Antibody edits against a DUF11 domain-containing protein

The site on this DUF11 domain-containing protein mixes aliphatic side chains on strands with acidic residues and exposed backbone in loops. An antibody Fv has to cover the nonpolar surface while accommodating polar groups that are costly to strip of water.

Target sequence: MKFLAPLFVALGTTFASALAGAAPVIELNILAEKELVETSPEGEQVRRRVSAADAAPGEVIFYTLRYSNTGDEAARNVRIDNPVPDGTEYQADSAWGDNAEILFSIDGGTTYKGPANLTYETTNNQGRSEQRRAQPEQYNAVRWIVTEIPAGQQGSVGFSVVVQ

Starting Fv: VH: QVQLVQSGSELKKPGASVRISCKASGYSITHFDINWVRQAPGQGLEWMGWINRKTGKPTYAQAFTGRFVFSLDTSVNTAYLQINSLEAGDTAVYYCAREALLVIGGLAYWGQGTLVTVSS VL: QSALTQPPSASGSPGQSVTISCTGTSSDVGGIILVSWYQQHPGSAPKLIIYENNKRPSGVPDRFSGSKSGNTASLTVSGLQAEDEADYYCSSLGPGRRTVFGGGTKLTVL

Predicted starting complex, target first:
Amino acid sequence: MKFLAPLFVALGTTFASALAGAAPVIELNILAEKELVETSPEGEQVRRRVSAADAAPGEVIFYTLRYSNTGDEAARNVRIDNPVPDGTEYQADSAWGDNAEILFSIDGGTTYKGPANLTYETTNNQGRSEQRRAQPEQYNAVRWIVTEIPAGQQGSVGFSVVVQ
Amino acid sequence: QVQLVQSGSELKKPGASVRISCKASGYSITHFDINWVRQAPGQGLEWMGWINRKTGKPTYAQAFTGRFVFSLDTSVNTAYLQINSLEAGDTAVYYCAREALLVIGGLAYWGQGTLVTVSS
Amino acid sequence: QSALTQPPSASGSPGQSVTISCTGTSSDVGGIILVSWYQQHPGSAPKLIIYENNKRPSGVPDRFSGSKSGNTASLTVSGLQAEDEADYYCSSLGPGRRTVFGGGTKLTVL
């Protein structure tokens, strides 16, 4: 019997051996919110976020991906990927995340690049191939590479979309 | 009301082709990717792939590269699955499906399915 | 690599709870895996009952619940009713927006 199976390496986490207990354990909770504009008792306009149970065309949905490391070791270079939901378009410049490199995909999350390097091939008016820079509305996935998530720590990344 | 309505059942001989339509109503097919799913009689669900709502570029699961062709016709709000060079093993129900708004990774809307029978 | 293993069958009596497992053979090198569950009655299209590991679509009774721990997702059907007799499939969303279905579990209500 072989009890020395290869250690798994996934999602930029480091597996400790079974004798060292658990490796980093990254948990994720996705929150979708929209803003409501309400009038305070004093008559002032205020904005608050509420859970998005539905949405109409033109509404902005704010996605927050809350992560936590419930393991006993730090995780490094953690990749957090999320699709841009169907029925929405990525809102330009909306992705955020402390201590994270932010990348985008136009091929459904197969490849990720920064905006300056995210191009696609098309045919121009002369019938020849050319490369065009993808517009933010064409992004269909977002990747965060979080430098480090210490054991027992938590954080967030996020982005916004416009409902079509 | 979002609906996906598929074309009717087909009876075909080996070597023929079939085209299954999936007509969307209640939304524009340019807003949600269409997935195709196969279910052979008495078997489980097999994901066949999806077609990009904006570019019309298909992505096929490995088992479905070759004889299977996804396409869109946005002028009639319809997705198509064409199966060429039909084999007896292609006998199955074929579904089109899409996600709901605010649902990630889950196919909330399904067509009623199209039975293709290939008799040899 | 995203093969999902389910038990081929499960059973329970009316009013009991039944849990169906879905175990991935993890090789995901990107992102977080999200699991969905489908119910399928004979002759009908699948119906989404759980998405994003533990969320229910509108109209799905709260006696259906999902959870995920490590590489195993679970569907629990509590207060089992006769109409819950169906096939149940898990699925995951992998890199490139590729979907993988589990092999399915036939739930029998005794």

All structures and binding outcomes here are computed predictions, with no affinity measurements behind them. Numbering is sequential along each chain, and the parent sequence is the best design so far.

At the start, heavy-chain H31, F32, D33 and R53 gather around target D86 and G87, while heavy-chain L101, L102 and I104 supply nonpolar contacts from CDR-H3. Light-chain I32 and L34 rest on target L28 and I30, and light-chain R97 reaches target D86.

The first design, light-chain G96E, is predicted to weaken binding. The glycine only grazes target G108, G109 and T110. Glutamate lies against T110 and hydrogen-bonds to it, but the pose moves and light-chain R97 loses its packing and backbone hydrogen bond with target G108. The new contact apparently does not repay that loss.

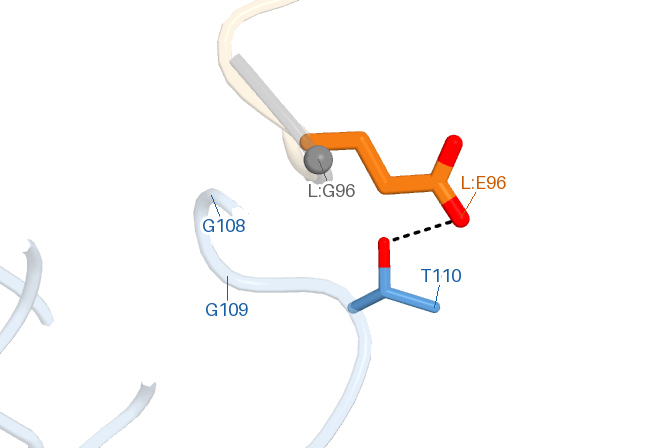
Light-chain G96E beside target G108, G109 and T110, with the old side chain gray, the new one orange and target residues blue. In every panel, a dashed line is a polar contact in that particular model; only those that persist from model to model count as bonds in the text.

Heavy-chain L102I is strongly disfavored by the calculation. Leucine sits against target D54 and I61, whereas isoleucine meets A53 instead, in an altered pose. Since the two are isomers, shape is the likely issue: branching nearer the backbone may keep the side chain from reaching I61.

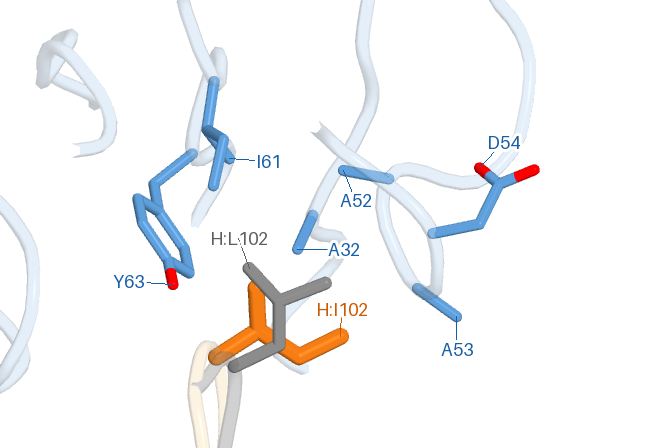
Heavy-chain L102I among target A52, A53, D54, I61 and Y63.

Heavy-chain L102A + light-chain S26Y is predicted to be highly damaging. Alanine gives up the packing against target D54 and I61, leaving only glancing contacts. The CDR-L1 tyrosine brushes target I26, where serine had no stable partner, and the Fv shifts so that light-chain I32 meets target I80. Losing the leucine plausibly dominates, although the edits are not separated.

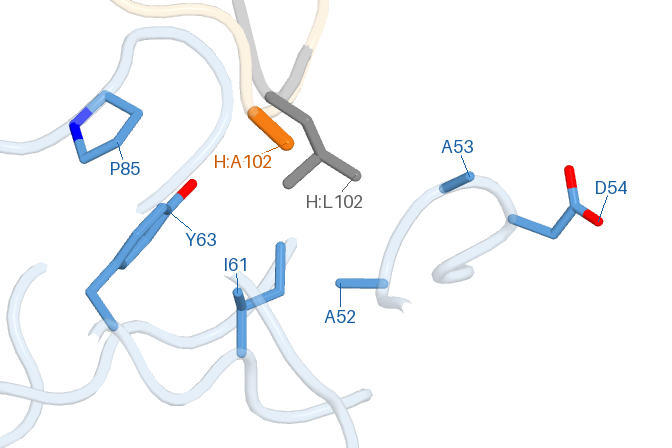
Heavy-chain L102A with target D54, I61, Y63 and P85.

The pair heavy-chain K54P + heavy-chain L102R is predicted to weaken binding greatly. In the parent sequence, the lysine forms a salt bridge with target E89 and the leucine covers target I61. The variant cannot be placed reliably, so its contacts are unknown. Proline may distort CDR-H2, and arginine may bring charge onto a nonpolar patch, but both explanations are conjecture.

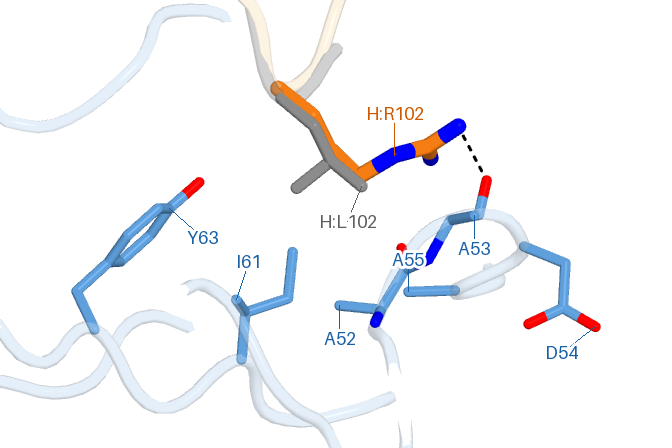
Heavy-chain L102R with target A52, D54, I61 and Y63.

Light-chain I32T is predicted to be beneficial and is carried forward. Both side chains lie against target L28, though the pose adjusts. Threonine keeps the branched shape while adding a hydroxyl, which may suit a partly exposed position. In a later comparison it also hydrogen-bonds to the backbone of target R79, but that bond is not consistently present, so the contacts do not settle the reason.

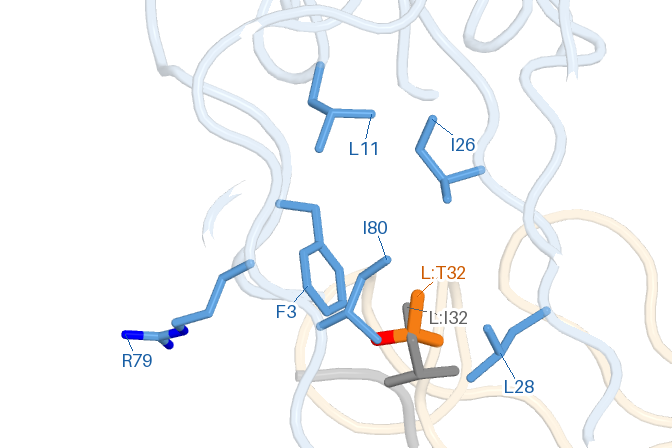
Light-chain I32T near target I26, L28, R79 and I80.

Heavy-chain D33S + light-chain G96D is favored by the calculation, and both edits join the parent sequence. Heavy-chain D33 makes a backbone hydrogen bond to target D86 but also puts a negative charge against it. Serine keeps the bond without the repulsion. As the pose resettles, heavy-chain R53 and K54 gain hydrogen bonds to the backbone of target T88 and E137, respectively, and R53 stops packing against D86. Light-chain D96 skims the target loop just as glycine did. Charge relief is therefore the likelier cause, though neither edit is tested alone.

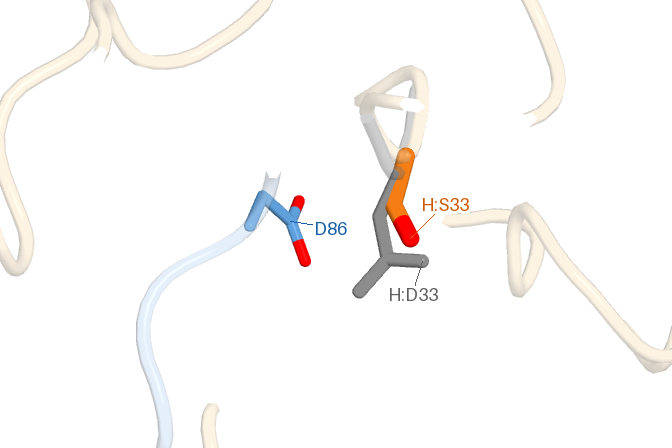
Heavy-chain D33S beside target D86.

Light-chain L34S + light-chain D96P is predicted to be severely deleterious. Serine abandons the leucine's contact with target I30, while proline gains one with target G109. Uncovering a hydrophobic strand residue could be costly, as could constraining the CDR-L3 backbone, and this design cannot distinguish the two.

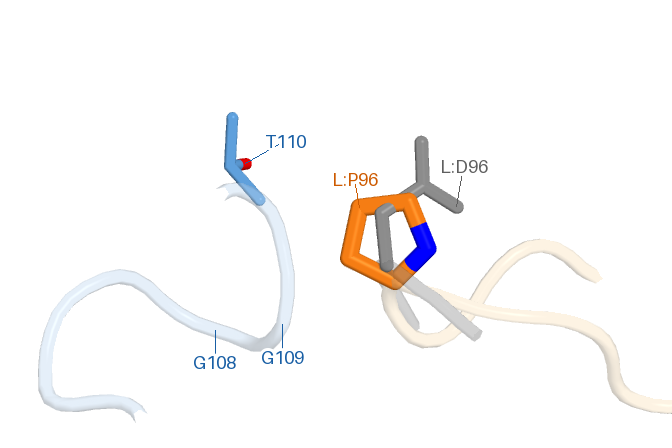
Light-chain D96P alongside target G108, G109 and T110.

With light-chain T32A + light-chain P95F, binding is predicted to weaken. Alanine loses the threonine's contact with target L28 and its hydrogen bond to the R79 backbone. Phenylalanine keeps the proline's contact with target D81 and adds R79, but the backbone hydrogen bond to target Y112 disappears and the pose changes. The added aromatic surface seems insufficient to offset these losses.

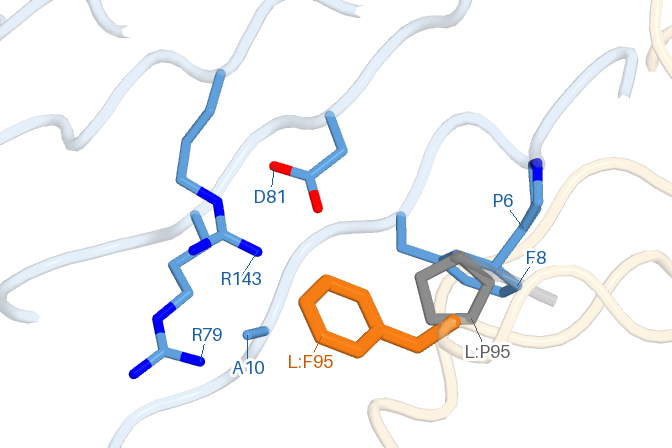
Light-chain P95F near target R79, D81 and R143, with the old binder laid onto the new pose.

The calculation disfavors heavy-chain K54I + heavy-chain L101Y. Isoleucine finds no lasting partner, forfeiting the lysine's salt bridge to target E89 and hydrogen bond to the E137 backbone. Tyrosine retains the leucine's contacts with target A55, G87 and V163 and adds a hydrogen bond to the Q164 backbone. Heavy-chain L102 also reaches target A55 in the shifted pose. The lost lysine contacts are a plausible cost, but the tyrosine may contribute too.

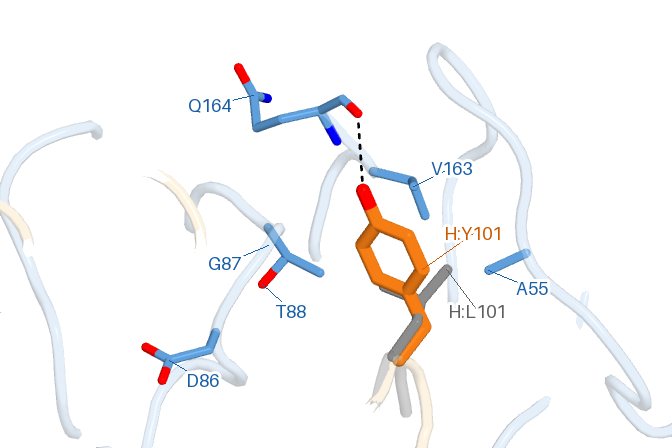
Heavy-chain L101Y among target A55, G87, V163 and Q164.

Heavy-chain L102F is predicted to be deleterious. In the current parent sequence, leucine contacts target A52, D54 and I61. Phenylalanine keeps these and spreads onto A53 and A55, while heavy-chain L101 loses its own contact with A55. The ring may be gaining surface at its neighbor's expense.

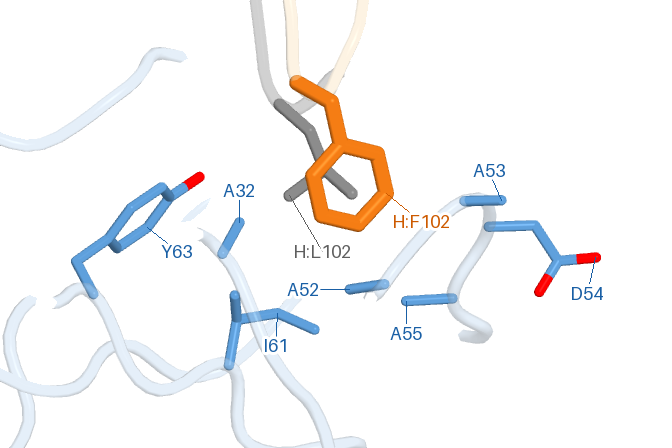
Heavy-chain L102F with target A52, A53, D54, A55 and I61.

Heavy-chain F32R + heavy-chain L102A is predicted to be damaging. Phenylalanine covers target D86 and G87, whereas arginine keeps only G87 and forms no salt bridge with D86. Alanine again falls short of firm contact with target I61. The pose moves, and although heavy-chain S33 gains a hydrogen bond to target D86, heavy-chain H31, R53 and K54 lose theirs to the target backbone. Either edit could be behind this disruption.

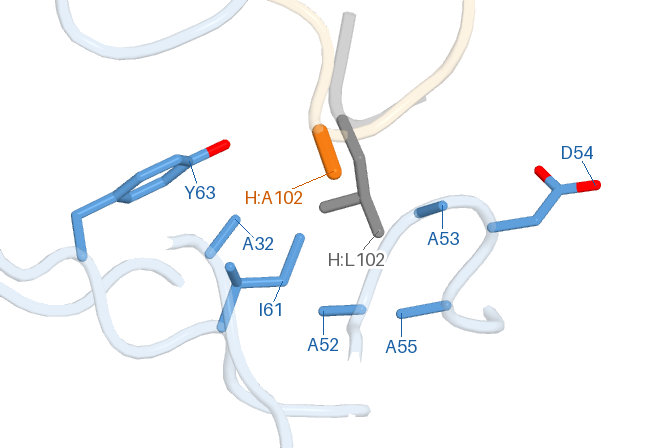
Heavy-chain L102A near target A32, A52, I61 and Y63.

Heavy-chain L101Y + light-chain G31A is disfavored by the calculation. Tyrosine again preserves the leucine's packing and bonds to the backbone of target Q164, with a change of pose. Alanine loses the glycine's faint contact with target I26. Both designs containing this tyrosine fall behind, which suggests that its bulk outweighs its hydrogen bond, although replacing a flexible CDR-L1 glycine may have its own cost.

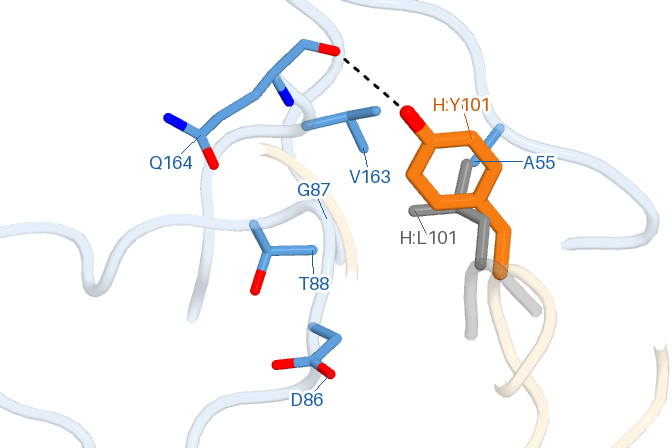
Heavy-chain L101Y beside target A55, G87, T88, V163 and Q164.

Light-chain L34T is predicted to weaken binding. The shorter, more polar threonine scarcely reaches target I30, and heavy-chain L101 and L102 lose contact with target A55 and D54, respectively. This single edit suggests that the leucine both covers I30 and helps seat CDR-H3, consistent with the earlier design carrying serine here.

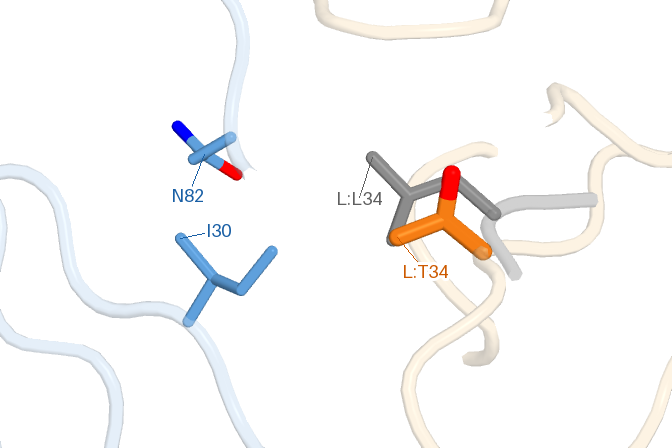
Light-chain L34T with target I30 and N82.

Heavy-chain N52D + light-chain R97F is predicted to be advantageous, and both edits are kept. Heavy-chain residue 52 only brushes target N140 in either form. Phenylalanine gives up the arginine's salt bridge to target D86, but keeps the G108 contact and settles against D81, N82, P83 and A141. Heavy-chain H31 and R53 also gain packing against target Q164 and D86, respectively. Broad burial of the ring probably outweighs the ion pair, though a contribution from the aspartate cannot be excluded.

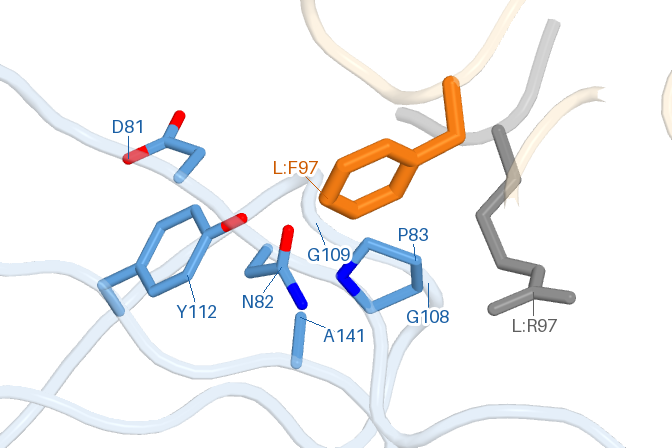
Light-chain R97F among target D81, N82, P83, G108 and A141.

This design is the best overall. It carries heavy-chain D33S + N52D and light-chain I32T + G96D + R97F, has a confidently modelled interface, and is strongly favored over the start by the calculation.

Final Fv: VH: QVQLVQSGSELKKPGASVRISCKASGYSITHFSINWVRQAPGQGLEWMGWIDRKTGKPTYAQAFTGRFVFSLDTSVNTAYLQINSLEAGDTAVYYCAREALLVIGGLAYWGQGTLVTVSS VL: QSALTQPPSASGSPGQSVTISCTGTSSDVGGTILVSWYQQHPGSAPKLIIYENNKRPSGVPDRFSGSKSGNTASLTVSGLQAEDEADYYCSSLGPDFRTVFGGGTKLTVL

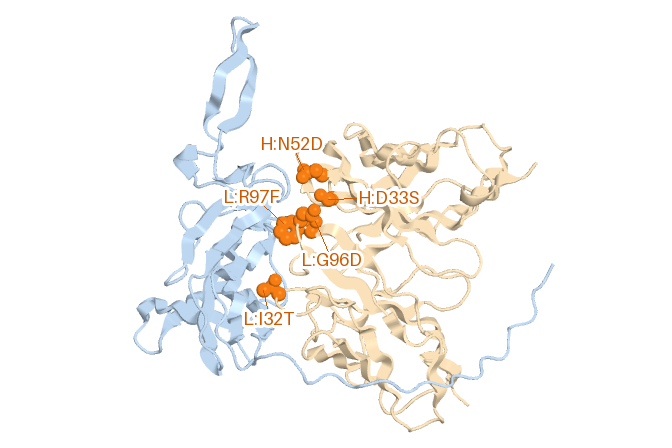
The final complex, with the target pale blue, the binder pale orange and side chains that differ from the start as orange spheres.

The predictions favor a binder that covers this target's nonpolar patches with closely fitting aliphatic side chains. The clearest preferences are leucine at heavy-chain 102, against target I61, and leucine at light-chain 34, against target I30. Every design replacing either fares worse. Heavy-chain L101 also appears preferable to tyrosine, on paired evidence only, while threonine is favored over isoleucine at light-chain 32. Heavy-chain I104 against target P83 and P85, and light-chain K55 bonded to the target I30 backbone, remain in the interface but are untested.

Around target D86, the favored arrangement has a small neutral residue at heavy-chain 33, phenylalanine at heavy-chain 32, a salt bridge from heavy-chain R53, and hydrogen bonds to the target backbone from heavy-chain H31, R53 and K54. An aromatic ring at light-chain 97 appears to suit the surface around target P83, though it and the heavy-chain serine each arrive with another edit. The predictions argue against shortening, rebranching or enlarging heavy-chain L102, placing small polar residues at light-chain 34, introducing glutamate at light-chain 96, and accepting a new contact that displaces an existing backbone hydrogen bond.